# Side-chain swaps in a minibinder against a DUF2695 protein

The target was a DUF2695 domain-containing protein from Pseudomonadota, possibly one domain of it: MKTALGSRVAFMKTEDRNRKNAWKAQQRQEAQSAFPLSNVLLESLFQSVETRVENEGCDHTYRFTSGWLSDHQLASTPVLDWLAEHGGFCDCEVVANARDHWEQNK

The starting design was a 78-residue minibinder: NNSEEWDILLRNYEFYKHMYKIYRKKFRKIRAMLAYMKENGANEGEYAILYEEYKKIRRILRIIHRLKKKAERELEKQ

This is the structural model for those sequences.
Amino acid sequence: MKTALGSRVAFMKTEDRNRKNAWKAQQRQEAQSAFPLSNVLLESLFQSVETRVENEGCDHTYRFTSGWLSDHQLASTPVLDWLAEHGGFCDCEVVANARDHWEQNK
Amino acid sequence: NNSEEWDILLRNYEFYKHMYKIYRKKFRKIRAMLAYMKENGANEGEYAILYEEYKKIRRILRIIHRLKKKAERELEKQ
């Protein structure tokens, strides 16, 4: 039988783990609810931009991202806003930062 | 003292998240103004001044993003 002190420490460690897990789950749910496109479309976007950046380099604009959105007849403002929310301020940062955010939370 | 550590780390993360939100709003407004000026043939001098502010805000957001991601990683380790 654990001592009263040992039981309190074990309970506090469990409550800490539960609180941390709840926070992580909430972050993921909030992230998923904010995705501006389906996961299929976001995968396509990131793959296309990555390929173009690897082949042609980044000019520090959204030229490949904007081109992809135009080709898919998608409004650019909500997607660009979301990309900038997650550190994507040019095509290379879209691939490096925004994609990482999406991969962690999809 | 993991609970105290978590609370300190969480406050740090929330600080950068809040700062990012503030500068993100400024960024969106400047981007919208630049787009409007480009479509309506605005004075090149006025555009250039606003574009320099846009780059400044973008640089600040890049810094805060790195700090926010670092704080997030510290929380994930717990």

Let's begin with the site. One part of the target offered Trp23 beside the basic Arg19 and Lys20. Another offered Ala84 and Phe89 among the acidic Asp81, Glu85 and Glu93. The binder faced them with two helices.

All structures and binding effects here were computed, and none was tested experimentally. Every swap was in the binder, and each mutant was built from and compared with the current lead, initially the starting design.

## p.Asn2Tyr, p.Lys17Asn and p.Arg28Tyr

The binder's Arg28 formed a salt bridge with the target's Asp81, while Asn2 and Lys17 only grazed the target. For this mutant, predicted affinity declined sharply.

Tyr28 hydrogen-bonded to the backbone of Asp81, Tyr2 rested against the target's Lys13 and Asp16, and Asn17 found no stable partner. Removing positive charge near acidic residues may have hurt, but no single swap could be blamed.

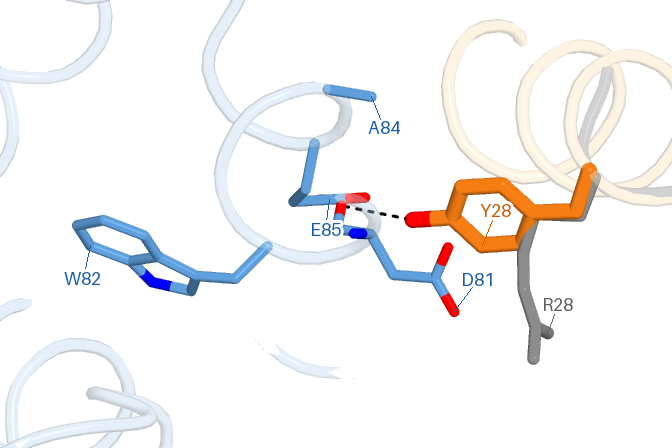
The p.Arg28Tyr swap near the target's Asp81 and Glu85, with the old side chain gray, the new one orange and target residues blue. Each close-up shows one of several predicted models, with close polar atoms joined by dashes; some don't hold up in repeat predictions, and the text doesn't count them.

## p.Leu10Met and p.Arg31His

The binder's Leu10 lay against the target's Trp23, and Arg31 paired with the target's Asp81. Taken together, these swaps appeared to disfavor binding strongly in the model.

Met10 kept its contact, but His31 merely brushed the target's Tyr62. Histidine is shorter than arginine and mostly uncharged, so the missing salt bridge was the likelier cause.

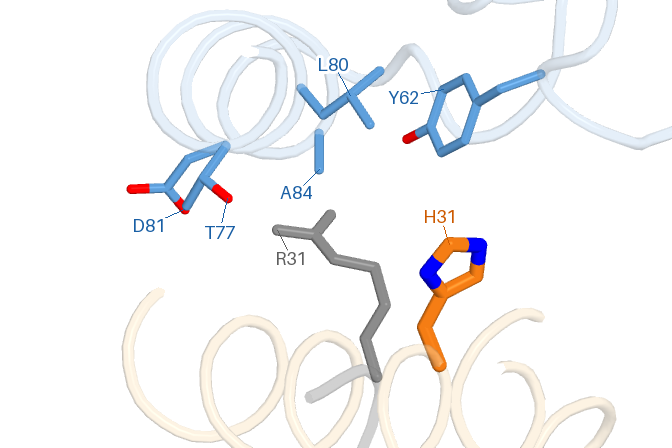
The p.Arg31His swap near the target's Tyr62 and Asp81.

## p.Asp7Lys, p.Lys17Tyr and p.Phe27Tyr

The binder's Asp7 paired with the target's Arg19, Lys17 was peripheral, and Phe27 touched the target's Ala84 and Phe89. According to the structural model, this trio greatly decreased binding.

Tyr27 kept both contacts and added a hydrogen bond to the target's Tyr62, while Tyr17 stayed marginal. Lys7 had no partner, and the binder's Ser3 also let go of Arg19. I would suspect the charge reversal, which put positive against positive.

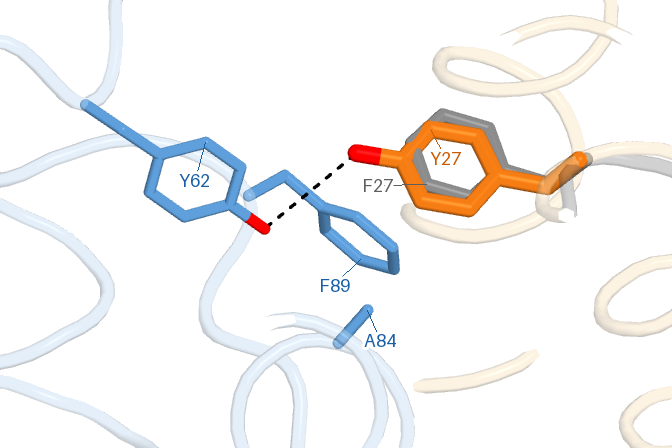
The p.Phe27Tyr swap beside the target's Tyr62, Ala84 and Phe89.

## p.Arg24Lys and p.His65Arg

The binder's Arg24 paired with the target's Glu85. His65 lay across the target's His86, Gly87 and Asn97, hydrogen-bonding to the His86 backbone. Basically, these swaps pushed predicted binding downward.

Lys24 preserved the salt bridge, whereas Arg65 lost its hold on His86. A flexible chain perhaps fitted this spot less well than a ring.

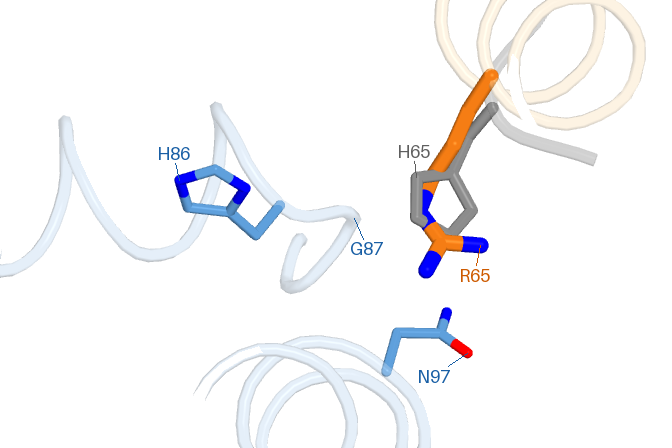
The p.His65Arg swap beside the target's His86, Gly87 and Asn97.

## p.Arg24Gln, p.Arg31Asp and p.Leu75Phe

The binder's Arg24 and Arg31 paired with the target's Glu85 and Asp81, respectively, and Leu75 touched the target's Trp23. Had these swaps been made, the model suggested, binding would probably have been badly compromised.

Gln24 hydrogen-bonded to the Asp81 backbone, but Asp31 lost contact, plausibly repelled by the acid. Phe75 touched the target's Lys20 and Trp23, while the binder's Trp6 lost Trp23 and its His65 loosened. Both crowding and charge may have mattered.

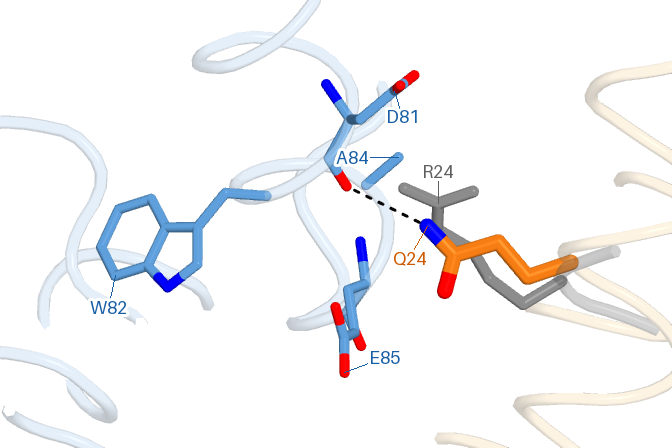
The p.Arg24Gln swap near the target's Asp81, Ala84 and Glu85.

## p.Lys70Ser

The binder's Lys70 had no lasting contact with the target. In predicted binding, this mutant roughly matched the current lead, and the swap was not kept.

Ser70 made no lasting contact either, which probably explained the tolerance.

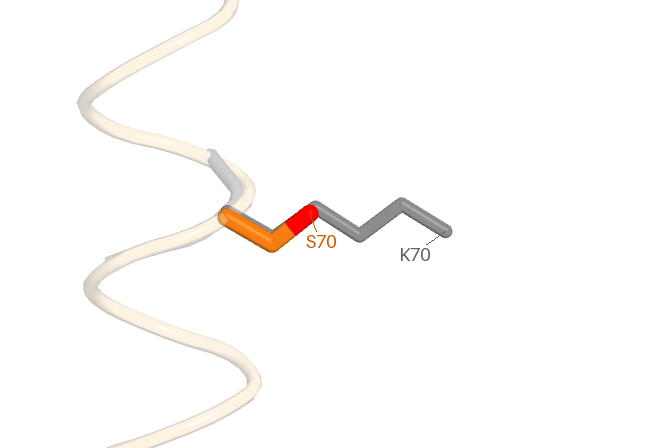
The p.Lys70Ser swap, with no target residue close enough to draw.

## p.Lys68Glu, p.Lys69Pro and p.Glu76Arg

All three binder residues skimmed the target: Lys68 at Glu85, Lys69 at Asp100 and Gln104, and Glu76 at Trp23 and Lys24. For this mutant, predicted affinity fell steeply.

The model could not place the binder reliably, so new contacts could not be read. Proline lacks the backbone NH that a helix needs, making it a natural suspect, although both charge reversals also risked repulsion.

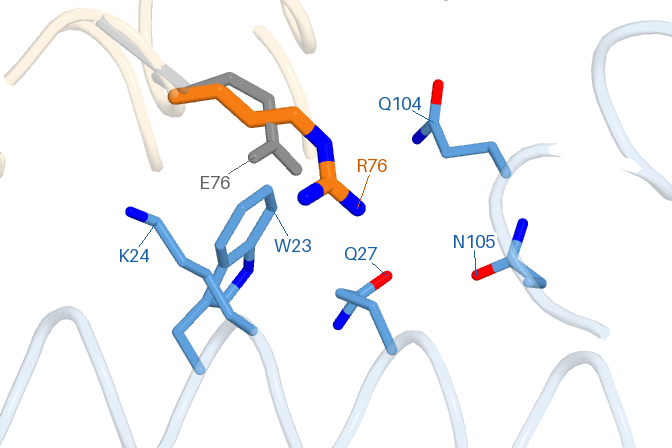
The p.Glu76Arg swap near the target's Trp23, Lys24 and Gln104.

## p.Tyr20Phe and p.Arg62Met

The binder's Tyr20 hydrogen-bonded to the target's backbone at Ala84, Glu85 and Gly87. Arg62 touched the target's Phe89 and paired with its Glu93. Together, the swaps appeared to disfavor modeled binding.

Phe20 and Met62 remained against the target but lost those polar bonds. The binder's Arg58 picked up Glu93, apparently without making up the difference.

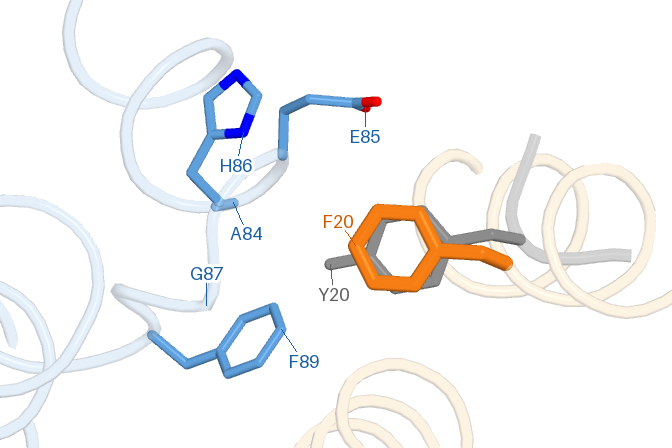
The p.Tyr20Phe swap beside the target's Ala84, Glu85, Gly87 and Phe89.

## p.His65Tyr

We return to the binder's His65, lying over the target's His86, Gly87 and Asn97. According to the structural model, this swap increased binding, and the mutant became the current lead.

Tyr65 kept the same partners, including the hydrogen bond to the His86 backbone. Elsewhere, the binder's Tyr13 gained a hydrogen bond to the target's Gln27. The larger ring may have covered the surface better, though the contacts alone did not explain the gain.

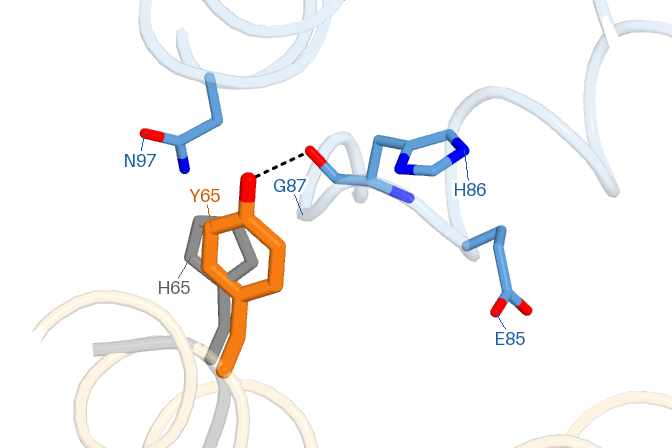
The p.His65Tyr swap beside the target's His86, Gly87 and Asn97.

## p.Arg24Lys, p.Arg58Glu and p.Glu76Asp

In the current lead, Arg24 engaged the target's Asp81, Ala84 and Glu85, Arg58 touched its Phe89, and Glu76 hydrogen-bonded to its Gln104. Basically, this set pushed predicted binding far downward.

Lys24 retained only Glu85, and the shorter Asp76 lost the hydrogen bond. Glu58 still touched Phe89 but brought negative charge to an acidic region. Any of these could have contributed.

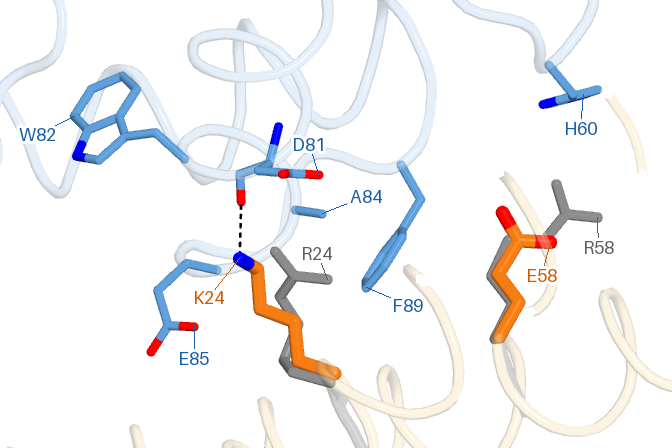
The p.Arg24Lys and p.Arg58Glu swaps near the target's Asp81, Glu85 and Phe89.

## p.His18Arg

The binder's His18 had no regular partner on the target. With this swap, modeled binding would probably have been about the same, and the current lead stayed.

Arg18 found no partner either, presumably because it lay outside the interface.

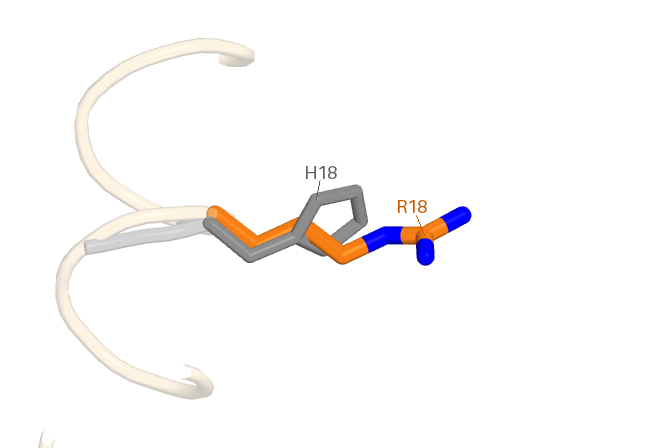
The p.His18Arg swap, with no target residue near enough to show.

## p.Tyr13Phe

The binder's Tyr13 leaned on the target's Trp23 and hydrogen-bonded to its Gln27. The mutant came out about level with the current lead in predicted binding and was set aside.

Phe13 kept the Trp23 contact without the hydrogen bond, suggesting that the hydroxyl contributed little.

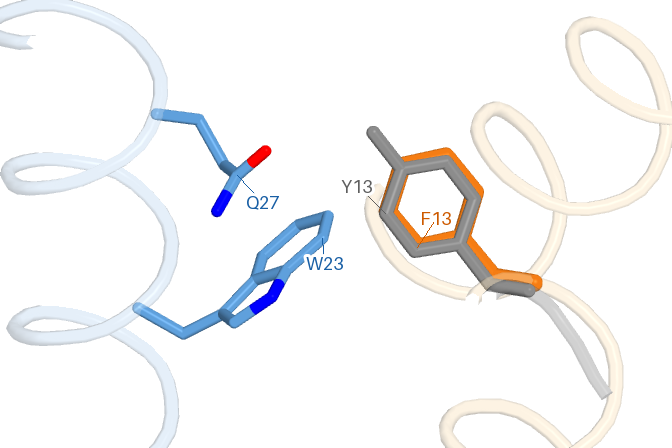
The p.Tyr13Phe swap beside the target's Trp23 and Gln27.

## p.Tyr20Phe and p.Tyr65Thr

Both binder tyrosines hydrogen-bonded to the target's backbone, Tyr20 at Ala84 and Tyr65 at His86. For this mutant, predicted affinity declined.

Both bonds disappeared. Phe20 still touched the target's Ala84 and Glu85, but little Thr65 reached only His86. Lost bonding and lost coverage were both plausible costs.

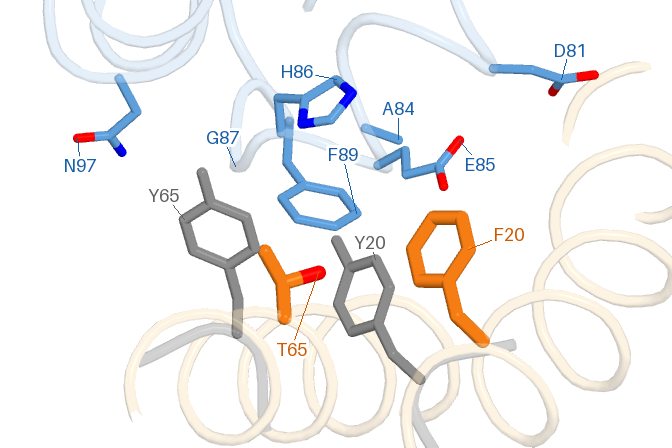
The p.Tyr20Phe and p.Tyr65Thr swaps near the target's Ala84, His86, Gly87 and Asn97.

## p.Glu76Met and p.Gln78Met

At the binder's tail, Glu76 hydrogen-bonded to the target's Gln104, and Gln78 touched its Lys20. As a pair, the swaps appeared to favor modeled binding, and both entered the current lead.

Met76 settled against the target's Trp23, Lys24 and Gln27, with a backbone hydrogen bond to Lys24. Met78 made only glancing contact. Methionine suits an aromatic ring and a lysine's hydrocarbon stem, so Met76 looked the likelier contributor, though it was never tried alone.

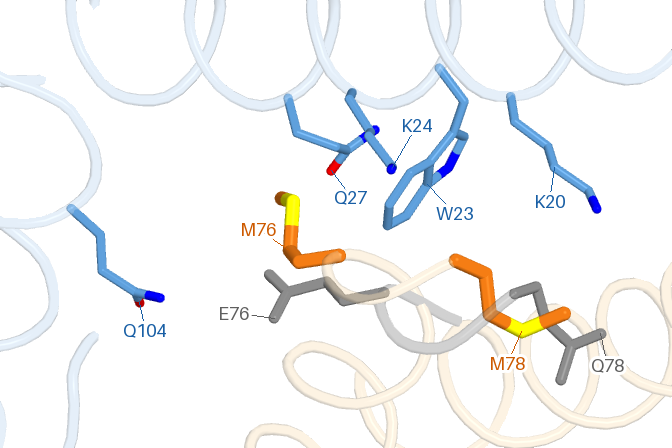
The p.Glu76Met and p.Gln78Met swaps near the target's Lys20, Trp23 and Lys24.

## p.Asn2Trp, p.Trp6Asp and p.Arg58Tyr

The binder's Asn2 hydrogen-bonded to the target's Lys20, Trp6 lay against that lysine and Trp23, and Arg58 touched the target's Phe89. According to the structural model, these swaps decreased binding.

Trp2 touched Lys20, Asp6 formed a salt bridge with it, and Tyr58 added a hydrogen bond to the target's Glu93. However, position 6 lost Trp23, and the binder's Arg24, Arg28 and Arg31 each lost a salt bridge. The losses apparently outweighed the gains.

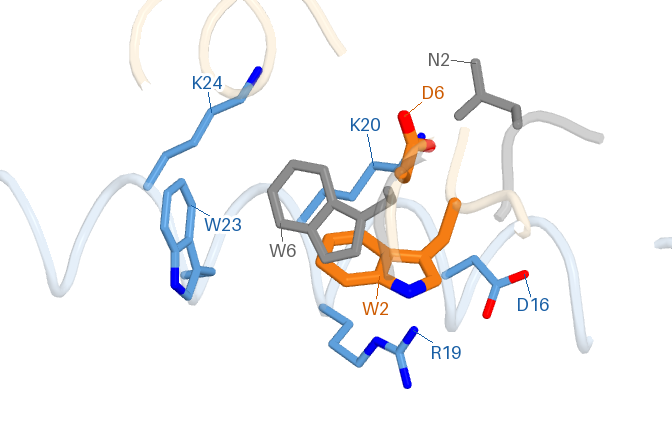
The p.Asn2Trp and p.Trp6Asp swaps near the target's Arg19, Lys20 and Trp23.

## p.Tyr13Ile, p.Arg62Asn and p.Tyr65Thr

The binder's Tyr13 touched the target's Trp23 and Gln27, Arg62 its Phe89 and Glu93, and Tyr65 its His86, Gly87 and Asn97. Basically, the trio sent predicted binding sharply downward.

All three replacements made only faint contact, the binder shifted, and its Asp7 lost the target's Arg19. Shortening positions 62 and 65 together probably undermined the second helix's grip.

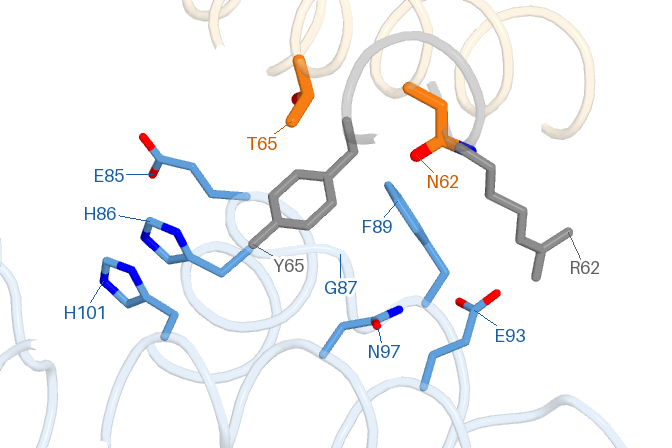
The p.Arg62Asn and p.Tyr65Thr swaps near the target's His86, Phe89, Glu93 and Asn97.

## p.Trp6Gln and p.Tyr65Ser

The binder's Trp6 covered the target's Lys20 and Trp23, and Tyr65 covered its His86, Gly87 and Asn97. Had both swaps been made, modeled binding would probably have been severely compromised.

No trustworthy bound arrangement emerged. Removing a large ring from each part of the site may have left too little to seat the binder.

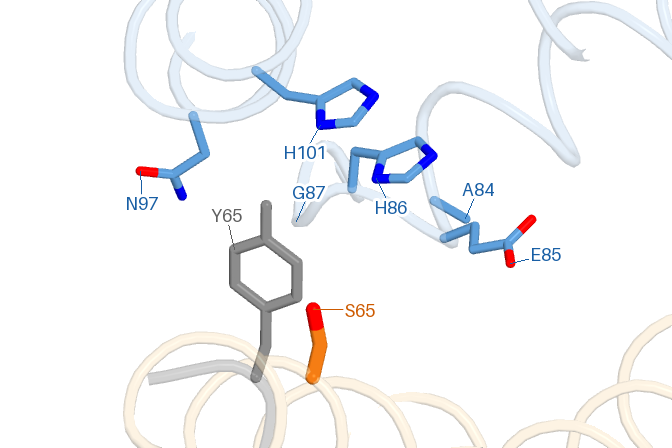
The p.Tyr65Ser swap near the target's His86, Gly87 and Asn97.

## p.Arg24Leu, p.Phe27Tyr and p.Arg28Leu

The binder's Arg24 formed salt bridges with the target's Asp81 and Glu85, Arg28 also paired with Glu85, and Phe27 touched the target's Phe89. This mutant outperformed the current lead in predicted binding and replaced it.

Leu24 lay against the target's Ala84 and Glu85, Leu28 against Asp81, and Tyr27 against Phe89. So those salt bridges were dispensable in this combination. Leucine favors helices and may have fitted the nonpolar parts of these residues snugly, although the credit belonged to the whole set.

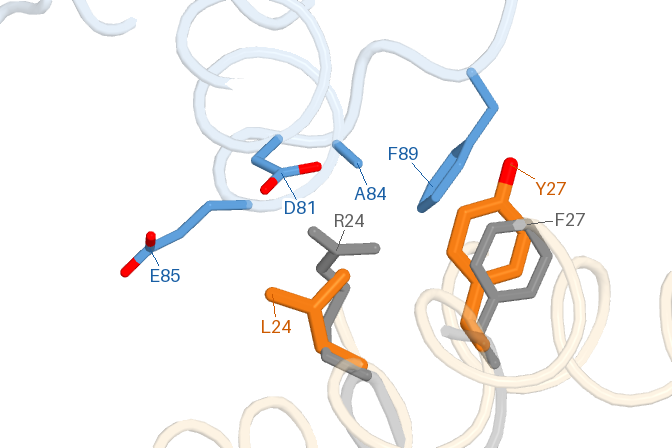
The p.Arg24Leu and p.Phe27Tyr swaps near the target's Asp81, Ala84, Glu85 and Phe89.

## p.Tyr13Val

The binder's Tyr13 now rested against the target's Trp23. For this mutant, predicted affinity held about steady, and the swap was not adopted.

Val13 scarcely reached Trp23, so even the ring seemed optional, perhaps because other binder residues surrounded that tryptophan.

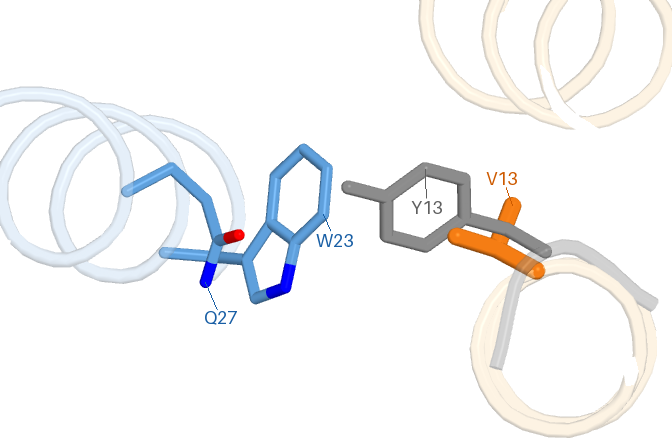
The p.Tyr13Val swap near the target's Trp23 and Gln27.

## What this target wanted

The best design carried p.Arg24Leu, p.Phe27Tyr, p.Arg28Leu, p.His65Tyr, p.Glu76Met and p.Gln78Met. It was predicted to bind far better than the start, with a confidently modeled interface.

Its sequence was: NNSEEWDILLRNYEFYKHMYKIYLKKYLKIRAMLAYMKENGANEGEYAILYEEYKKIRRILRIIYRLKKKAERELMKM

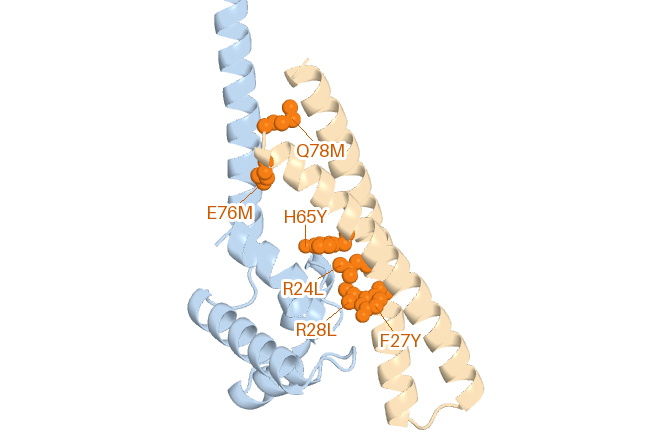
The final complex, with the target pale blue, the binder pale orange and side chains that differ from the start as orange spheres.

So what did the predictions favor? Around the target's Trp23, they favored nonpolar cover from the binder's Trp6, Leu10, Leu75 and Met76. Along the target's stretch from Asp81 to Gly87, they favored binder leucines at 24 and 28, and tyrosines at 20 and 65 that could hydrogen-bond to backbone. The binder's Tyr27, Arg58, Leu61 and Arg62 gathered around the target's Phe89.

They also favored keeping selected charge pairs: the binder's Asp7, Arg31 and Arg62 with the target's Arg19, Asp81 and Glu93, respectively. Binder positions 13, 18 and 70 tolerated change.

Most of this evidence came from combined swaps, with only Tyr65 showing a predicted gain by itself. Within that limit, the predictions argued against reversing charge at binder positions 7, 31 or 58, shrinking the rings at 6 or 65, and putting proline inside the second helix.